# A nanobody against a sigma-70 region 4 protein

The target is an RNA polymerase sigma-70 region 4 domain-containing protein from Solibaculum mannosilyticum.

Target sequence: MTAKEYLSRYLVAKREIDILLDQRQQLWEMMTKVTPTLQADRVQGGKPGKTEEIRAMYSDLENEIFERYKKMADLMLEVKHAIYGVQNDAQRRVLEYRYINGMTFEKIAVKTDYSWRQVCRIHGKALQKIKMS

The site is a largely helical surface that mixes aromatic and charged side chains, and the binder is a nanobody.

Starting design: QVQLVETGGGLVQAGGSLRLSCAASGNIFIEYSMGWFRQAPGKQRELVAAIMMMGLPQYADSVKGRFTISRDNTKGSVYLQMNSLKPEDTAVYYCAARPIGSPFGDYDYWGRGTQVTVSS

The two are predicted to dock like this:
Amino acid sequence: MTAKEYLSRYLVAKREIDILLDQRQQLWEMMTKVTPTLQADRVQGGKPGKTEEIRAMYSDLENEIFERYKKMADLMLEVKHAIYGVQNDAQRRVLEYRYINGMTFEKIAVKTDYSWRQVCRIHGKALQKIKMS
Amino acid sequence: QVQLVETGGGLVQAGGSLRLSCAASGNIFIEYSMGWFRQAPGKQRELVAAIMMMGLPQYADSVKGRFTISRDNTKGSVYLQMNSLKPEDTAVYYCAARPIGSPFGDYDYWGRGTQVTVSS
């Protein structure tokens, strides 16, 4: 695993959770917009109705998001710990902007008042300092 | 086992703001989805906003962009910042708690409510 791959694990996990959050929002809208003044669940023919099936899907998705969110929080701490082991202030700051805040190199350049070329150079040197555990 | 106490309601002019607070006791706070409901006279109680963890909110369409739900797990508190208030927002507002992963709509704990009145 490269240092870049190691440091990317937090934002990759965050992106995957964003997909699940979109699905949760869709199920939320299905449960709340069909009958905004009536929330009763109905069972049809001894089998779960469509409303109850959607509620079960929502509950299952909540559990998956909850577990993935906890793992993403652990990854954030791991990635921050690795970044904070980098002694050089500029290198550490560029890594934090890139791998925690998710900034593009152009935005990092504006934020730090470095040239784009300098950001890329600092980033490359910073990756060489990463100790993966 | 969980007790919920709402504060911050009152009378406000249309276009104004209020901030509701809900203090939760009994401290399984992180494992609950917290919600704000409201009930206007003669209407059914409706879910206004819910929040899972510290950053996963959901809103009713009628309040999107105007209301913000947040939580402080250290204090065991949930907040509802209500901006650009309309007379239609007049209701009793309730804080409620549902275990994450339990059936949607099955709230275990409810506060007593706080009145919000928006005058035109």
């Amino acid at each position: 695993m490269t240092a870049k791959e190691y440091l990317s694990r937090y934002l990759v996990a965050k992106r995957e959770i964003d997909i699940l959050l979109d699905q949760r929002q869709q199920l939320w809208e299905m449960m709340t917009k069909v009958t905004p003044t009536l929330q009763a669940d109905r069972v049809q023919g001894g089998k779960p109705g469509k409303t109850e099936e959607i509620r079960a899907m929502y509950s299952d998705l909540e559990n998956e998001i909850f577990e993935r969110y906890k793992k993403m929080a652990d990854l954030m701490l791991e990635v921050k710990h690795a970044i904070y082991g980098v002694q050089n202030d500029a290198q550490r700051r560029v890594l934090e902007y890139r791998y925690i805040n998710g900034m593009t190199f152009e935005k990092i350049a504006v934020k730090t008042d470095y040239s784009w070329r300098q950001v890329c150079r600092i980033h490359g040197k910073a990756l060489q300092k990463i100790k993966m555990s | 086992q969980v007790q919920l106490v709402e504060t911050g309601g009152g009378l406000v002019q249309a276009g104004g703001s209020l901030r509701l607070s809900c203090a939760a006791s009994g401290n399984i706070f992180i494992e609950y989805s917290m919600g704000w409901f409201r009930q206007a006279p003669g209407k059914q109680r409706e879910l206004v906003a819910a929040i899972m963890m510290m950053g996963l909110p959901q809103y009713a369409d009628s309040v999107k962009g105007r209301f913000t739900i947040s939580r402080d797990n250290t204090k065991g508190s949930v907040y509802l910042q209500m901006n650009s208030l309309k007379p239609e927002d007049t209701a009793v507002y309730y804080c409620a708690a549902r275990p994450i992963g339990s059936p949607f709509g099955d709230y275990d704990y409810w506060g007593r409510g706080t009145q919000v009145t928006v005058s035109s």

Target Trp28 and Tyr58 form one aromatic patch, target Phe66 and Tyr69 form another, and target Glu62 lies between them. Numbering runs sequentially along each chain, not by an antibody scheme. All structures and binding effects here are computed, not measured. Each mutant is built from and compared with the best design so far, called the reference.

## CDR2 and the CDR3 salt bridge

What happens when M52R, P57E and Q58E add charges to CDR2? Binder Met52 rests on target Glu62, Ile65 and Phe66, and binder Pro57 grazes target Arg24. Binder Gln58 lies against target Arg24 and Trp28 and hydrogen-bonds to target Tyr58.

Prediction: A large loss, with no reliable binding pose. Charge may be poorly tolerated on this partly hydrophobic surface, but no single mutation can be blamed.

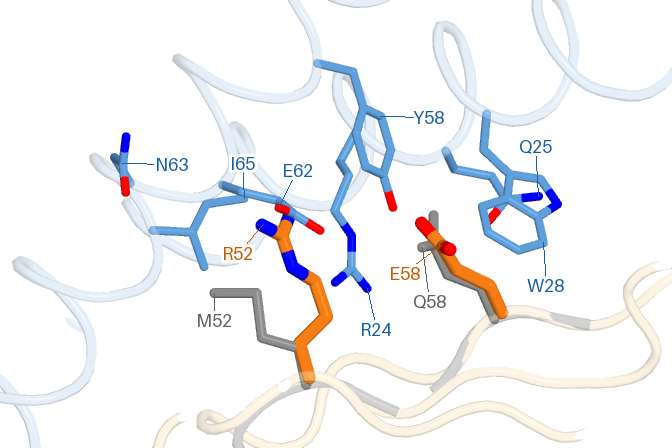
M52R and Q58E overlaid on the reference pose near target Trp28, Tyr58 and Glu62, with old side chains gray, new ones orange and target residues blue. These views use one predicted model apiece and draw its polar contacts as dashes; the text follows the consensus of the predictions, so the two can differ.

Binder Arg98, in CDR3, forms a salt bridge with target Glu62. How does R98L fare?

Prediction: The predicted loss is large, and the binder cannot be placed with confidence. Leucine probably leaves the target's carboxylate without a charged partner.

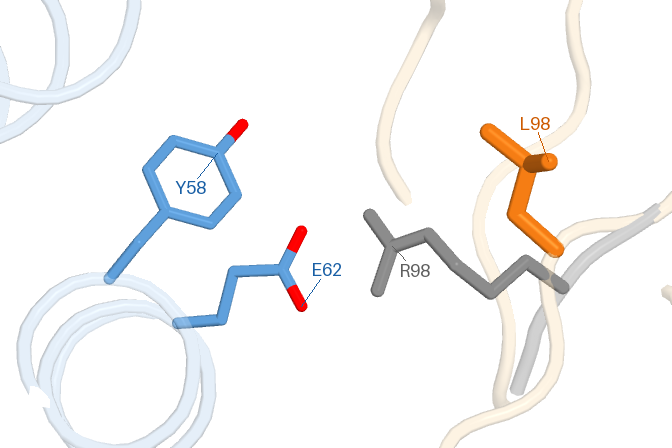
R98L overlaid on the reference pose, with target Tyr58 and Glu62.

In CDR2, binder Leu56 touches target Leu21 and Tyr69, while its backbone hydrogen-bonds to target Arg24. What does L56I do?

Prediction: It brings a loss. The pose is uncertain, so contacts cannot explain it, though branching nearer the backbone may fit poorly.

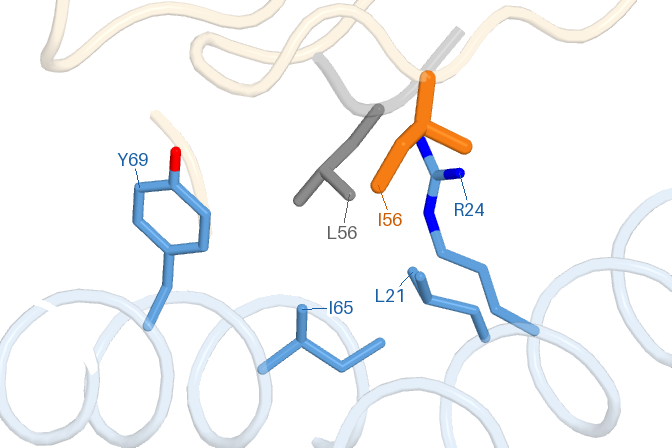
L56I beside target Leu21, Arg24 and Tyr69.

And L56P, which replaces that same leucine with a ring?

Prediction: A gain, making this mutant the reference. Proline keeps the backbone bond but gives up leucine's packing. Binder Met52 trades target Phe66 for target Arg24, binder Met54 reaches target Ile65, and binder Gln58 settles against target Tyr58. Proline may stiffen the loop in a useful shape.

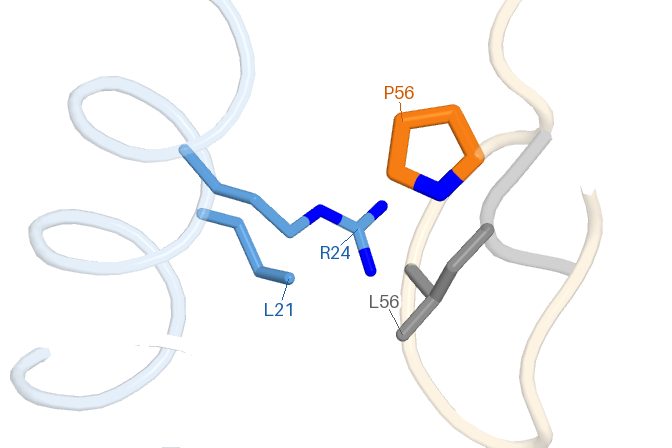
L56P near target Leu21 and Arg24, with the old binder overlaid on the new pose.

## Around target Glu62 and Phe66

Binder Ser33, in CDR1, only brushes target Glu62. What follows from S33T?

Prediction: A gain follows, and S33T joins the reference. Threonine hydrogen-bonds to target Glu62, while binder Met52 leaves target Arg24 for target Ile65 and Phe66. The added methyl may help orient the hydroxyl.

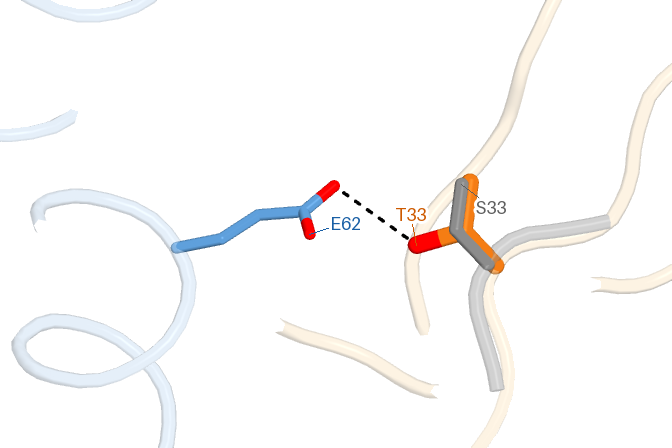
S33T beside target Glu62.

The backbone of binder Gly101, in CDR3, hydrogen-bonds to target Glu62. What does a methyl do here, in G101A?

Prediction: It causes a large loss and leaves no dependable pose. The loop may need glycine's small size or its unusual backbone angles.

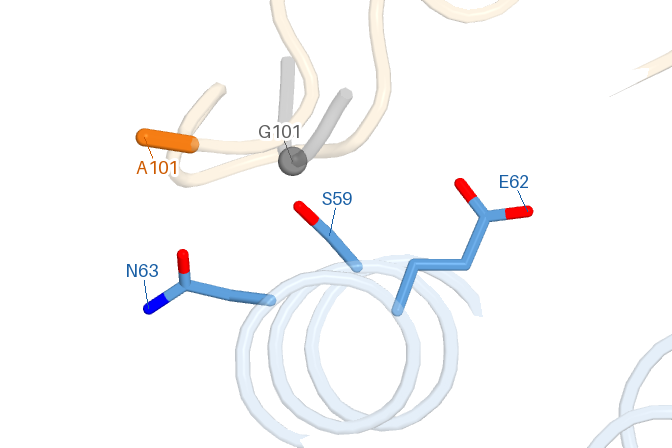
G101A near target Ser59, Glu62 and Asn63.

Binder Met53, in CDR2, now leans on target Tyr69. How does M53W compare?

Prediction: Essentially no change, so the reference stays. Tryptophan touches both target Phe66 and Tyr69, and binder Pro56 reaches target Leu21, yet these added contacts yield no clear benefit.

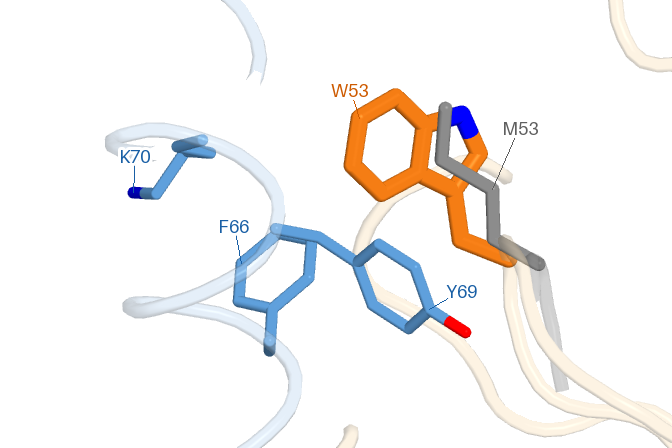
M53W with target Phe66, Tyr69 and Lys70.

What about I100Y, where the binder's CDR3 isoleucine sits against target Glu62 and Phe66?

Prediction: This mutant shows a loss. Tyrosine keeps the contact with target Phe66 but not target Glu62, and binder Met52 shifts from target Phe66 to target Arg24. The ring may be too bulky for this shared space.

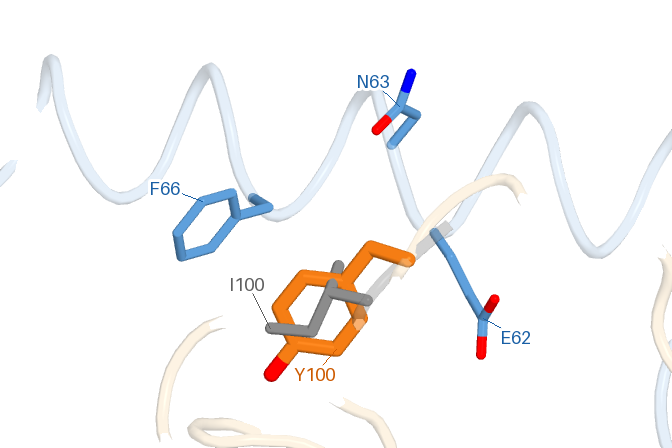
I100Y beside target Glu62, Asn63 and Phe66.

Suppose M53W, G55S and I100V come together. Binder Met53 contacts target Tyr69, binder Gly55 in CDR2 skims target Leu21 and Arg24, and binder Ile100 meets target Glu62 and Phe66. What results?

Prediction: A gain, and all three mutations enter the reference. Binder Trp53 spans target Phe66, Tyr69 and Lys70. Binder Ser55 hydrogen-bonds to target Arg24 and touches target Tyr69, while valine preserves isoleucine's contacts. Binder Met52 adds target Tyr69 and binder Pro56 adds target Leu21, though binder Gln58 stops packing against target Tyr58. Since M53W alone is neutral, the benefit presumably involves one or both of the other mutations, perhaps in cooperation with it.

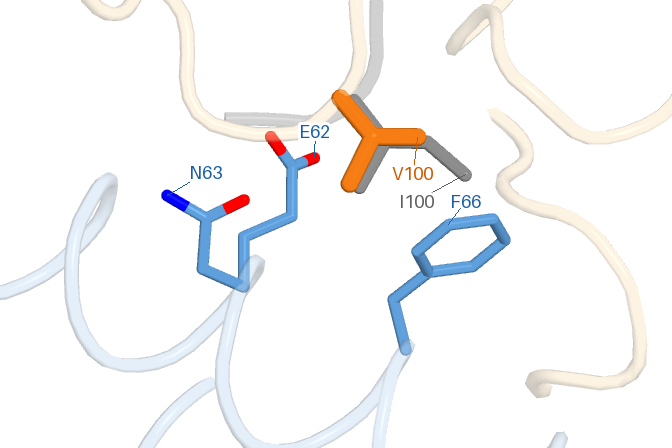
I100V with target Glu62, Asn63 and Phe66.

Return to binder Arg98 and its salt bridge with target Glu62. What does the polar replacement R98N do?

Prediction: The loss is large, with no convincing pose. Leucine and asparagine both fall short, suggesting that arginine's charge, its reach or both matter.

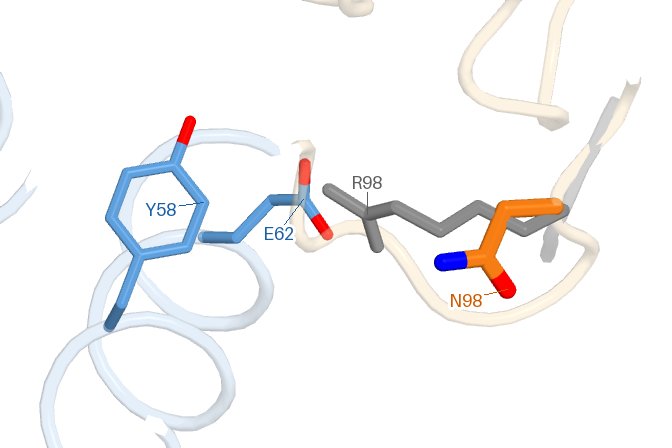
R98N overlaid on the reference pose, with target Tyr58 and Glu62.

## The target Trp28 patch and its surroundings

How do I30L, P56K and F104W act together? Binder Ile30, in CDR1, lightly contacts target Phe66, and binder Pro56 touches target Leu21 and bonds through its backbone to target Arg24. Binder Phe104, in CDR3, nestles among target Trp28, Met31, Thr32, Arg55 and Tyr58.

Prediction: Together they give a large loss. Binder Leu30 remains peripheral, and binder Lys56 keeps the backbone bond but loses target Leu21. Binder Trp104 loses target Trp28 and Thr32, and binder Trp53 loses target Lys70. An oversized ring or a positive charge near target Arg24 could be responsible, but the effects cannot be separated.

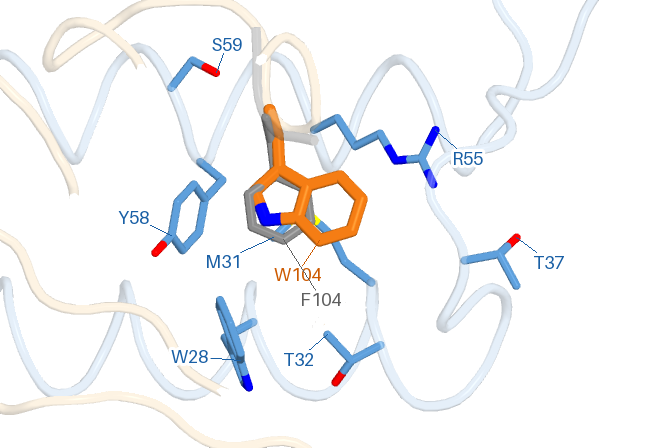
F104W among target Trp28, Met31, Thr32, Arg55 and Tyr58.

Consider S55L, Q58W and S102N. Binder Ser55 bonds to target Arg24 and touches target Tyr69. Binder Gln58 now hydrogen-bonds to target Arg24, Gln25 and Tyr58 and lies against target Trp28. The backbone of binder Ser102, in CDR3, bonds to target Ser59. Which way does this mutant go?

Prediction: Toward a large loss, without a trustworthy pose. Removing CDR2's side-chain hydrogen bonds while adding bulk is a plausible cause, though no mutation is isolated.

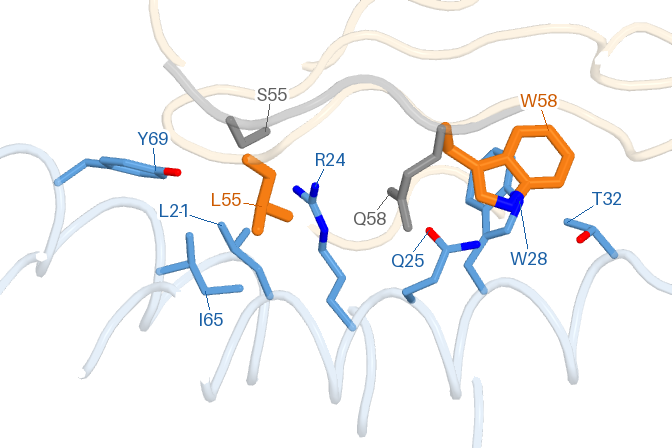
Q58W and S55L overlaid on the reference pose near target Arg24, Gln25, Trp28 and Tyr69.

Binder Ala50, in CDR2, sits against target Trp28. What comes of A50F?

Prediction: A loss is expected. Phenylalanine reaches both target Trp28 and Tyr58, but binder Gln58 loses its packing with target Arg24 and its hydrogen bond to target Tyr58. The ring seems to gain contact at its neighbor's expense.

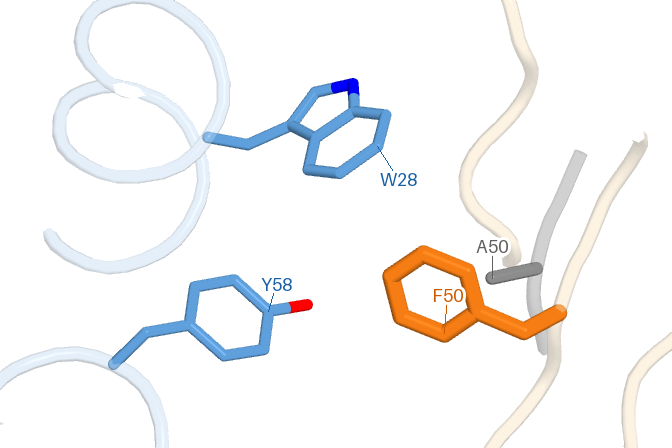
A50F with target Trp28 and Tyr58.

## The CDR3 backbone

Binder Gly101 still bonds through its backbone to target Glu62. What happens when G101K puts a positive charge near that acid?

Prediction: A large loss results, and the binder's placement is unclear. Any charge attraction apparently fails to offset the cost of a side chain here.

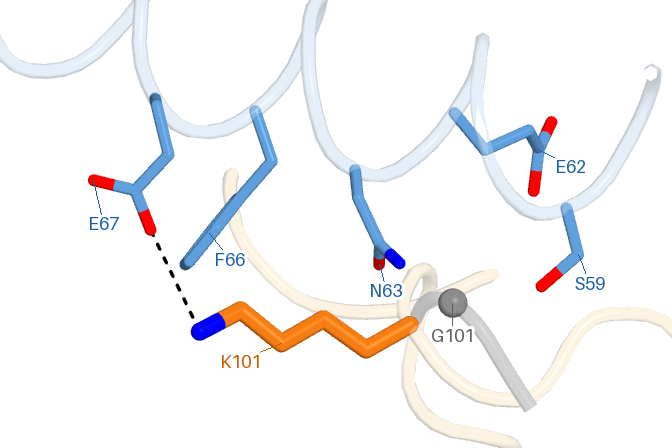
G101K near target Glu62, Asn63 and Glu67.

And G101S, with a small polar side chain in place of the same glycine?

Prediction: Again the loss is large, with no well-defined pose. Alanine, lysine and serine all fare badly, which points to a need for glycine's size or flexibility.

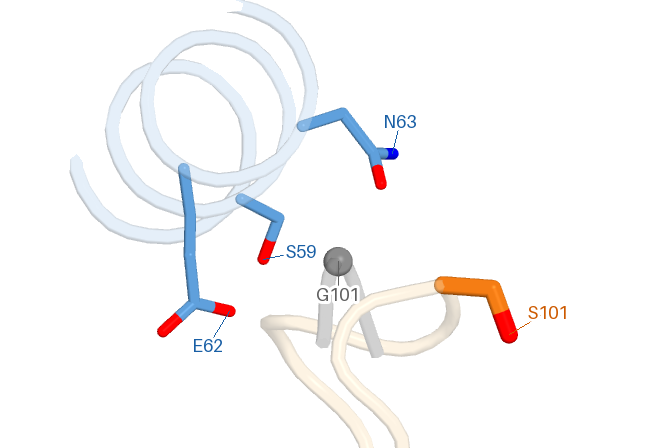
G101S overlaid on the reference pose, with target Ser59, Glu62 and Asn63.

## The whole interface

The best design carries S33T, M53W, G55S, L56P and I100V. It shows a large predicted gain over the start, and its interface is modelled with moderate confidence.

Final design: QVQLVETGGGLVQAGGSLRLSCAASGNIFIEYTMGWFRQAPGKQRELVAAIMWMSPPQYADSVKGRFTISRDNTKGSVYLQMNSLKPEDTAVYYCAARPVGSPFGDYDYWGRGTQVTVSS

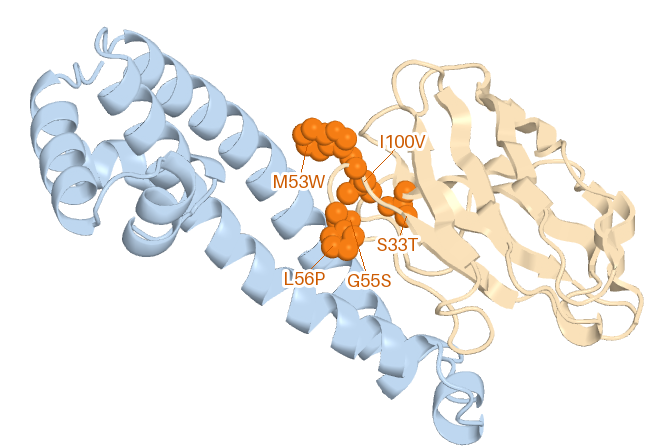
The final complex, with the target pale blue, the binder pale orange and the mutated side chains as orange spheres.

What does this target want from a binder? Around target Glu62, the predictions favor arginine at binder position 98 for the salt bridge, threonine at 33 for a hydrogen bond and glycine at 101 for a close backbone approach.

On the aromatic patches, they favor hydrophobic side chains of fitting size. Binder Leu47, Ala50 and Phe104 cover target Trp28, while binder Met52, Trp53 and Val100 cover target Phe66, although tryptophan at 53 shows no advantage alone. Near target Arg24, they favor proline at binder position 56, with binder Ser55 and Gln58 supplying hydrogen bonds, though neither of those two is changed in isolation.

The predictions argue against neutral replacements for binder Arg98, side chains at binder position 101, isoleucine at 56 and aromatic rings at 50 or 100. Added charge in CDR2, bulk at 55 and 58, and tryptophan at 104 also look unfavorable, but that evidence comes only from combined mutations.